# Fitting a nanobody to YxlF

The starting design is a nanobody modelled against YxlF, a bacterial ABC transporter ATP-binding protein, with its CDR2 and CDR3 loops resting on a largely helical surface.

Target sequence: MSIKVDNLTKAYGSQLAVDGISFSLLPGEIVGFLGPNGAGKSTTMKILTGYLTPTSGSARVADFDVMSQSLSARRAIGYLPEHNPLYLDMYVKEFLLFSGKLYGIKGDKLKARVDEMVSLCGLEVEKKKKIGQLSKGYRQRVGLAQSFLHDPSVLILDEPTTGLDPNQIQEIRELIRTAGNNKTVLFSTHIMQEVEALCDRVIIINKGKVVNDSTLDNLRQTGHTLEETFRELTR

Starting binder: QVQLVESGGGLVQAGDSLRLSCAASGRTSDLKAMGWFRQAPGKERERVASIFLSDGSTDYADSVKGRFTISRDNAKRTLYLQMNTLKPEDTAVYYCAALLLHFLEYWGQGTQVTVSS

Folding the sequences together gives this model.
Amino acid sequence: MSIKVDNLTKAYGSQLAVDGISFSLLPGEIVGFLGPNGAGKSTTMKILTGYLTPTSGSARVADFDVMSQSLSARRAIGYLPEHNPLYLDMYVKEFLLFSGKLYGIKGDKLKARVDEMVSLCGLEVEKKKKIGQLSKGYRQRVGLAQSFLHDPSVLILDEPTTGLDPNQIQEIRELIRTAGNNKTVLFSTHIMQEVEALCDRVIIINKGKVVNDSTLDNLRQTGHTLEETFRELTR
Amino acid sequence: QVQLVESGGGLVQAGDSLRLSCAASGRTSDLKAMGWFRQAPGKERERVASIFLSDGSTDYADSVKGRFTISRDNAKRTLYLQMNTLKPEDTAVYYCAALLLHFLEYWGQGTQVTVSS
Repeated sequence: MSIKVDNLTKAYGSQLAVDGISFSLLPGEIVGFLGPNGAGKSTTMKILTGYLTPTSGSARVADFDVMSQSLSARRAIGYLPEHNPLYLDMYVKEFLLFSGKLYGIKGDKLKARVDEMVSLCGLEVEKKKKIGQLSKGYRQRVGLAQSFLHDPSVLILDEPTTGLDPNQIQEIRELIRTAGNNKTVLFSTHIMQEVEALCDRVIIINKGKVVNDSTLDNLRQTGHTLEETFRELTR
Repeated sequence: QVQLVESGGGLVQAGDSLRLSCAASGRTSDLKAMGWFRQAPGKERERVASIFLSDGSTDYADSVKGRFTISRDNAKRTLYLQMNTLKPEDTAVYYCAALLLHFLEYWGQGTQVTVSS
């Protein structure tokens, strides 16, 4: 299993942000984590990436326990958080070199990998600009380039297309498809069109609980649209 | 889980030297880099210098290169910034920062450096 979540719970006082959720991803799956804002998506992703400790339950990434094997699990993850912590005062190439050093990539290997990510993410013109000079869409490309840099097996992408215009959304979708090839991808969204565009499978979360886990093909065979299913399950 | 406390700021004259210290405590074993940032009145916070804990390599902002030196004492868990040939434009609050993977950051409260002409 590339991701395995077992009875995961996160409490903040009496509030359960995540309430006994279980799911798993096989290697190579692209899975949408769909739900309304506040449903537990970012909390779940922060637990998977080691930003939060769960109240109870367990999670594994690339067969590493996120609590007891935290460093090994984190190294297997390319993480794009909802609020991308880009250094606006750095040049794009400077930032990617800095990021690669955080993962211990050195010398000619680092330079070559950064050049590869600049090419893959379409940042050739932007690589000599400061990140603060970029549009939101190009900042998102930089964040994705950073998340791919250490060649993770698992991508965890929190709201990767939110706030982008339609042309930027299409470009980011294609980048995710290309870079996610032969990788496990879990991406969160509250936008059903993103699930339909990118995923074969959707996990719906509401009020901290998994309320659906199915392929889009299985949903279509029920005679209901994703929108109808989502509205019924998040009522 | 990481606390950072800066010290060594003060009022100096242009051309003087000053050494800043940052004591790190708490769970420091997972840190990947440490650095100094500064914020002058009315300006954005900017990176000054960074040190990578895996190999000790350093990076500097162009404005301080050749004048400032970042270093770390692993035994004391203390980060230093040696600031030589100080200029009035170096006047700022200086912040220590510690970084984990995925850019999880911890920050100190800052120490004031004022350079008079």

All structures and binding effects here come from computation, not experiment. Numbering runs sequentially along each chain, without an antibody scheme.

In CDR3, binder F103 sits among target P85, Y87, F95, F98, S99, L102 and Q146, while binder L101 and H102 lie against target R74 and Y103. CDR2 lays F52 across target F98, K101 and L102. Salt bridges join binder D59 to target K101 and binder R47 to target E94. Each trial edits the reference, the best binder so far.

## CDR1 and CDR3 around target L102

Trial 1 makes K32I in CDR1, and the predicted interaction is about preserved. The lysine only grazes target L71 and L102, whereas isoleucine packs against that L102. The added hydrophobic contact brings no clear benefit, so K32 stays.

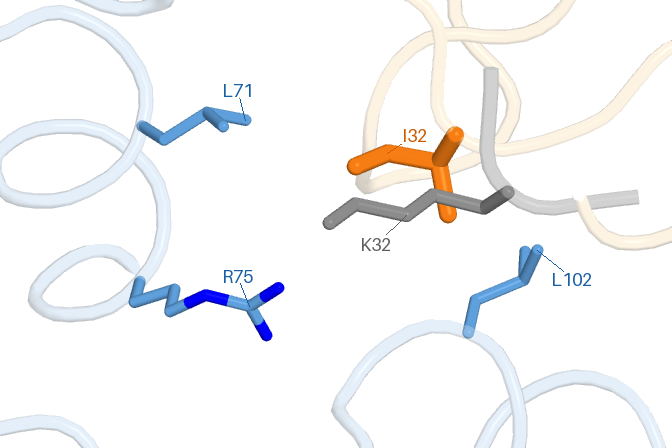
K32I near target L71, R75 and L102, with the old side chain gray, the new one orange and target residues blue. Each close-up shows one of several predicted models, with close polar atoms joined by dashes; a bond that most other predictions lack is treated as absent in the text.

In trial 2, the A33F/F103Q form is predicted to grip far less tightly. No reliable bound arrangement emerges. Binder A33, in CDR1, had just brushed target L102 and may lack room for a ring, while glutamine puts a polar group where F103 filled a mostly hydrophobic pocket. Either edit could be responsible.

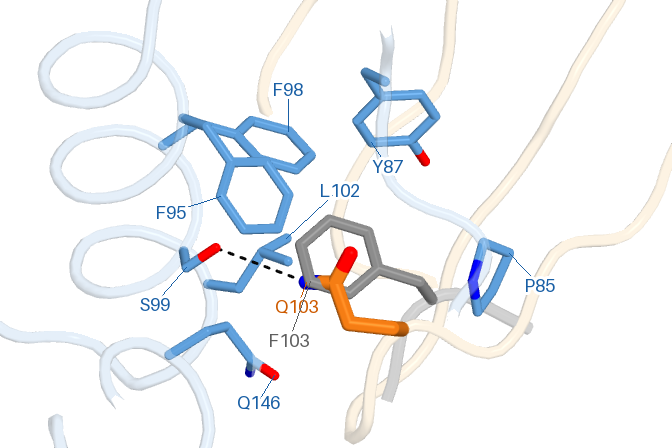
F103Q with target P85, Y87, F95, F98, S99, L102 and Q146.

Trial 3, D55T/L99K, falls far short of the reference in computed binding. CDR2 position 55 loses touch with target K106. In CDR3, K99 keeps leucine's contact with target F98 and adds a hydrogen bond to target Y87, but binder D59 loses its salt bridge. A charge among nonpolar side chains may be costly, though the two edits' effects cannot be separated.

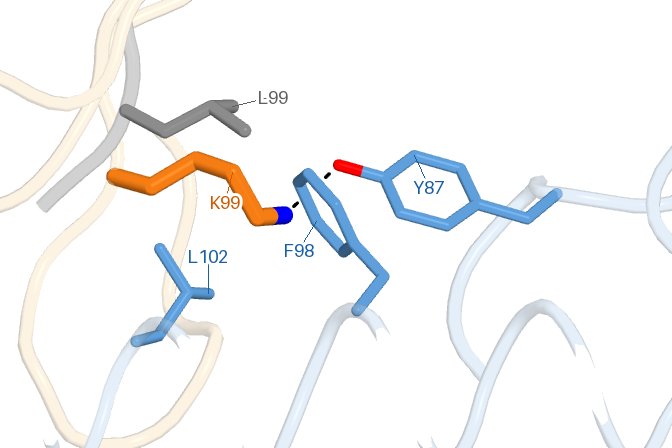
L99K with target Y87, F98 and L102.

## The target's F98 and K101 face

Trial 4 introduces F52W in CDR2, and the modelled interaction is greatly weakened. Phenylalanine lay on target F98, K101 and L102; with tryptophan, the binder cannot be placed with confidence. The larger ring may not fit.

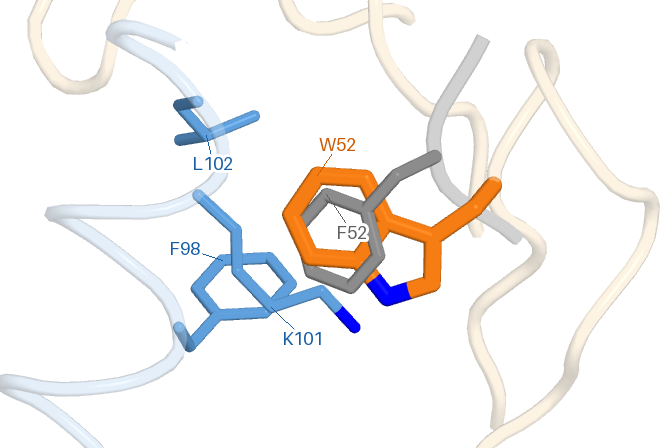
F52W with target F98, K101 and L102.

In trial 5, the F52D form is expected to hold the target far more loosely. Again the pose is uncertain. Aspartate could in principle pair with target K101, but it gives up the ring that covered the neighbouring hydrophobic residues. Together, the two edits suggest that both size and nonpolar character matter here.

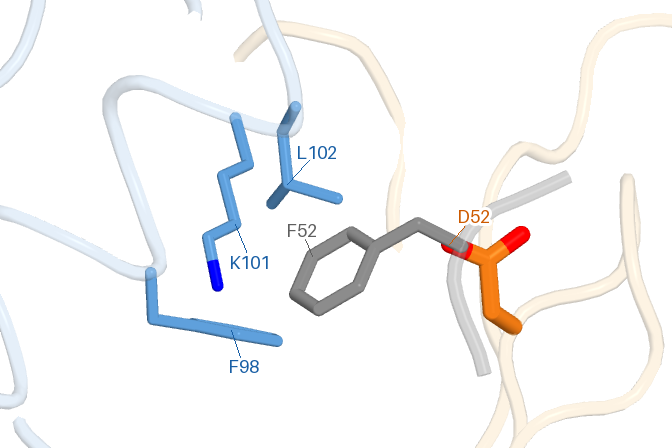
F52D with target F98, K101 and L102.

Trial 6, S57R in CDR2, underperforms the reference by a wide margin in predicted binding. Both serine and arginine merely skim target K101, but that lysine's salt bridge to binder D59 disappears. The added positive charge plausibly disturbs the pair, and new hydrogen bonds elsewhere do not compensate.

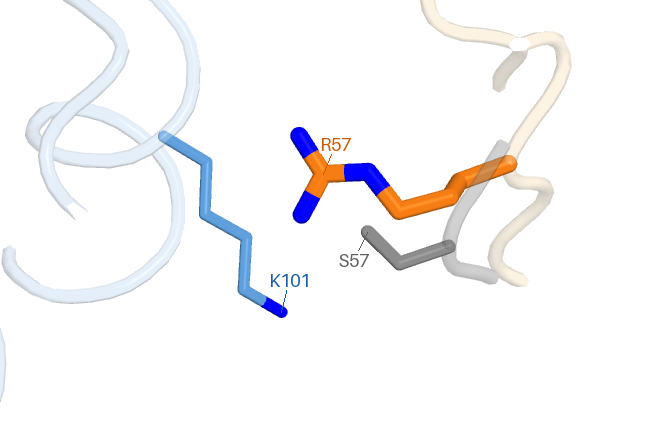
S57R beside target K101.

With A33M in trial 7, the computed interaction is much weaker. Alanine's faint contact with target L102 gives way to a complex with no dependable pose, consistent with little room at this CDR1 position.

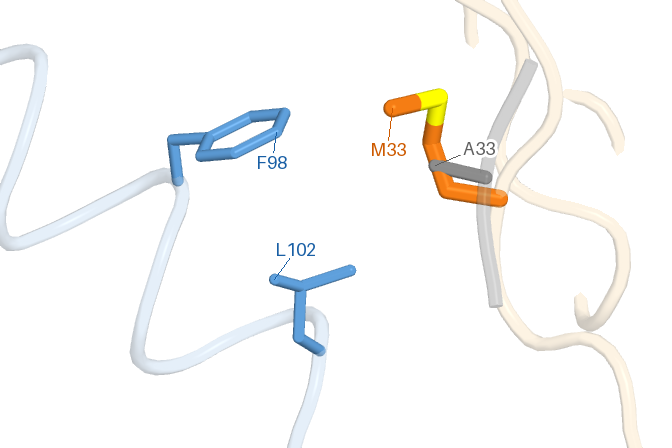
A33M with target F98 and L102.

## The target's aromatic cluster and its rim

In trial 8, the L99F form is predicted to grip more tightly and becomes the reference. Both CDR3 side chains pack against target F98, and binder H102 loses a hydrogen bond to target Y103, so the contacts alone do not explain the gain. A ring may simply fit its aromatic neighbour better.

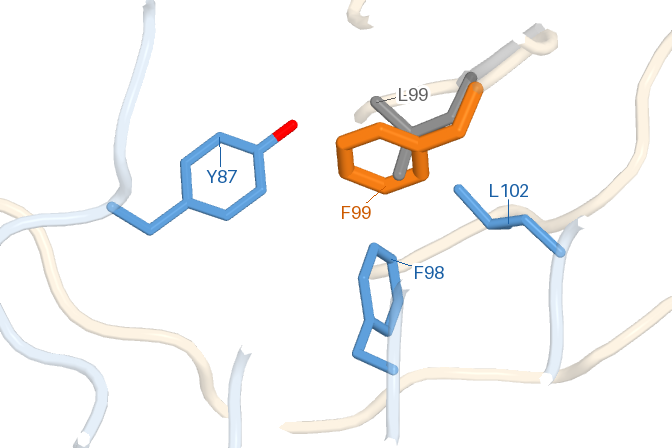
L99F with target Y87, F98 and L102.

Trial 9 adds H102L in CDR3, which outperforms the reference in modelled binding and is carried forward. Histidine lay against target R74, I77 and Y79. Leucine instead reaches target F95, F98, L102 and Q146, with a backbone hydrogen bond to target R74, while binder F103 now sits toward target Y79 and P81. Burying a nonpolar side chain may help, as may new hydrogen bonds from binder S57 and D62 to target K101 and Y91, respectively.

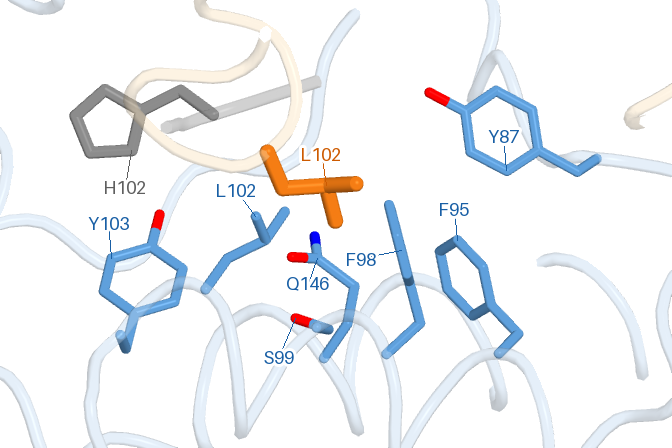
H102L with target Y87, F95, F98, S99, L102, Y103 and Q146.

Trial 10 makes A33V, and the predicted interaction weakens sharply. Valine presses on target F98 and L102, but binder F52 and F99 both lose contact with that leucine. Even a modest increase over alanine seems to crowd out useful neighbours.

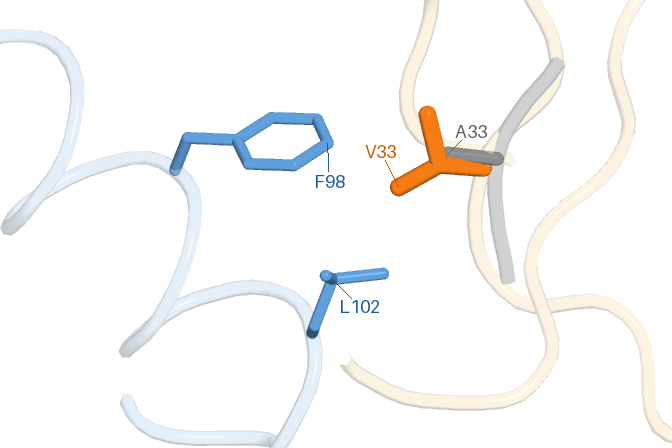
A33V with target F98 and L102.

In trial 11, the F99L/F103L form has a looser computed grip. Binder position 99 keeps target F98 but loses target L102, and position 103 trades target Y79, P81 and P85 for F95 and L102. Smaller side chains may fill this surface less well, but undoing L99F could explain the decline by itself.

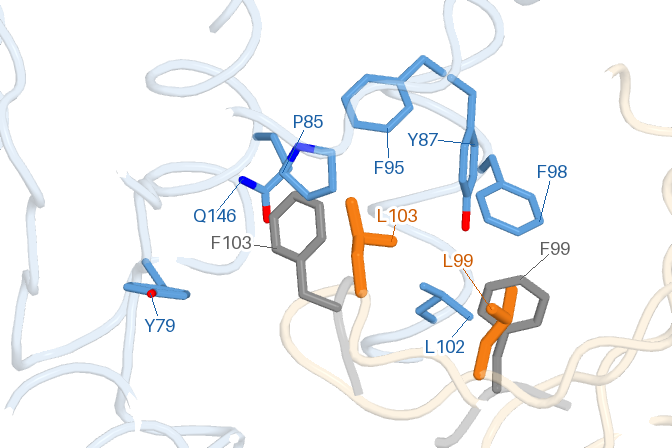
F99L/F103L with target Y79, P85, Y87, F95, F98, L102 and Q146.

Trial 12, E105M in CDR3, roughly parallels the reference in predicted binding. Glutamate hardly reaches target Y87 in this reference, while methionine settles against target L86. Contacts are gained and lost elsewhere, perhaps cancelling out, and E105 stays.

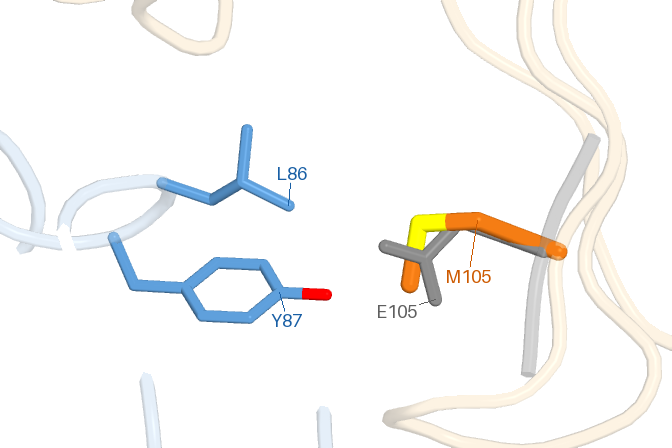
E105M with target L86 and Y87.

## The loops near target L71 and R74

Trial 13 makes L102F in the binder, and the modelled interaction is weakened. The ring lies against target T49, R74, Y79 and Y103, away from the target F95 and F98 patch that leucine occupied. An aliphatic side chain may suit this position better than the flat ring of either phenylalanine or histidine.

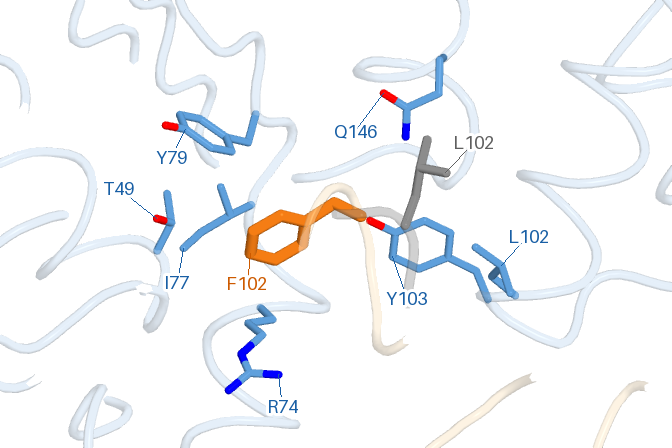
Binder L102F with target T49, R74, I77, Y79, L102, Y103 and Q146.

In trial 14, the K32M/L100E form is expected to grip more tightly and becomes the reference. Both old side chains made only glancing contact. Now M32 in CDR1 packs against target L102, and E100 in CDR3 forms a salt bridge with target R74. Binder D55 also gains a salt bridge to target K106. Removing a positive charge and adding a negative one plausibly suits these basic surroundings, though neither edit is tested alone.

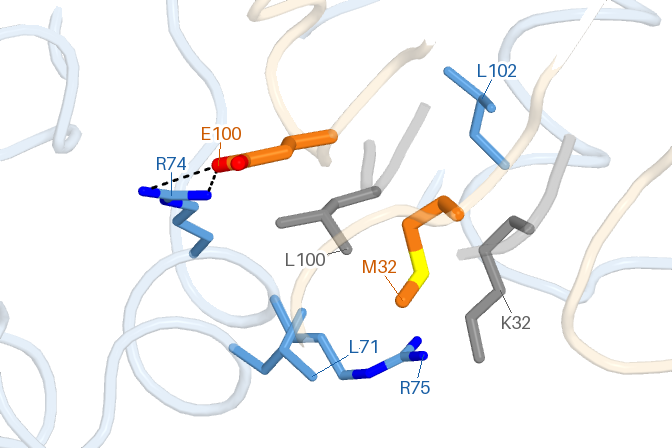
K32M/L100E with target L71, R74, R75 and L102.

Trial 15, L31D/F103L, underperforms the reference in computed binding. In CDR1, D31 touches target L71 where leucine had no steady partner, but binder D30 loses its hydrogen bond to target S70. Binder F103 is back in its original pocket in this reference; leucine there keeps target F95 and Q146 but gives up Y87, F98, S99 and L102. That lost packing is a plausible cause, although L31D may contribute.

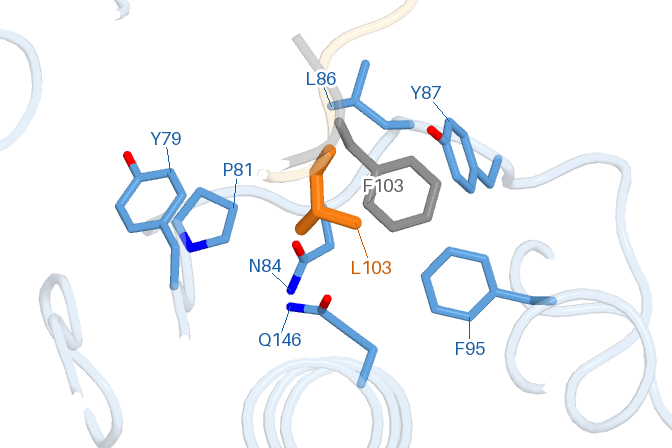
F103L with target Y79, P81, N84, L86, Y87, F95 and Q146.

## The whole interface

The best design comes from trial 14 and carries K32M/L99F/L100E/H102L. It is predicted to bind far better than the start, with a confidently modelled interface.

Final binder: QVQLVESGGGLVQAGDSLRLSCAASGRTSDLMAMGWFRQAPGKERERVASIFLSDGSTDYADSVKGRFTISRDNAKRTLYLQMNTLKPEDTAVYYCAAFELLFLEYWGQGTQVTVSS

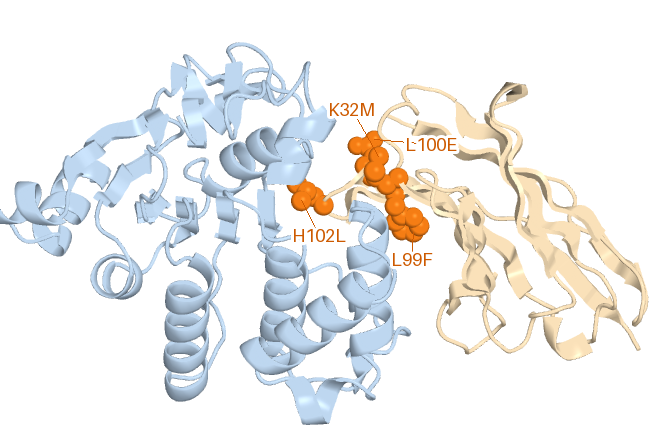
The final complex, with the target pale blue, the binder pale orange and side chains that differ from the start as orange spheres.

The predictions favor a hydrophobic core built mainly from CDR3. Binder F99 and F103 supply aromatic rings against target Y87 and F98, with binder F52 also covering F98. Binder L101 and L104 add aliphatic packing around target R74 and Y51, respectively. At binder position 102, leucine is preferred to histidine or phenylalanine, although its placement varies between models and it ends up against target T49, R74, I77 and Y79.

Around this core, the predictions favor complementary charges: binder D55, D59 and E100 facing target K106, K101 and R74, and binder R47 facing target E94. Binder positions 32 and 105 tolerate nonpolar replacements. The models argue against enlarging binder A33, replacing F52 with tryptophan or aspartate, and placing arginine at 57. On the less direct evidence of paired edits, they also discourage lysine at 99 and giving up the ring at 103.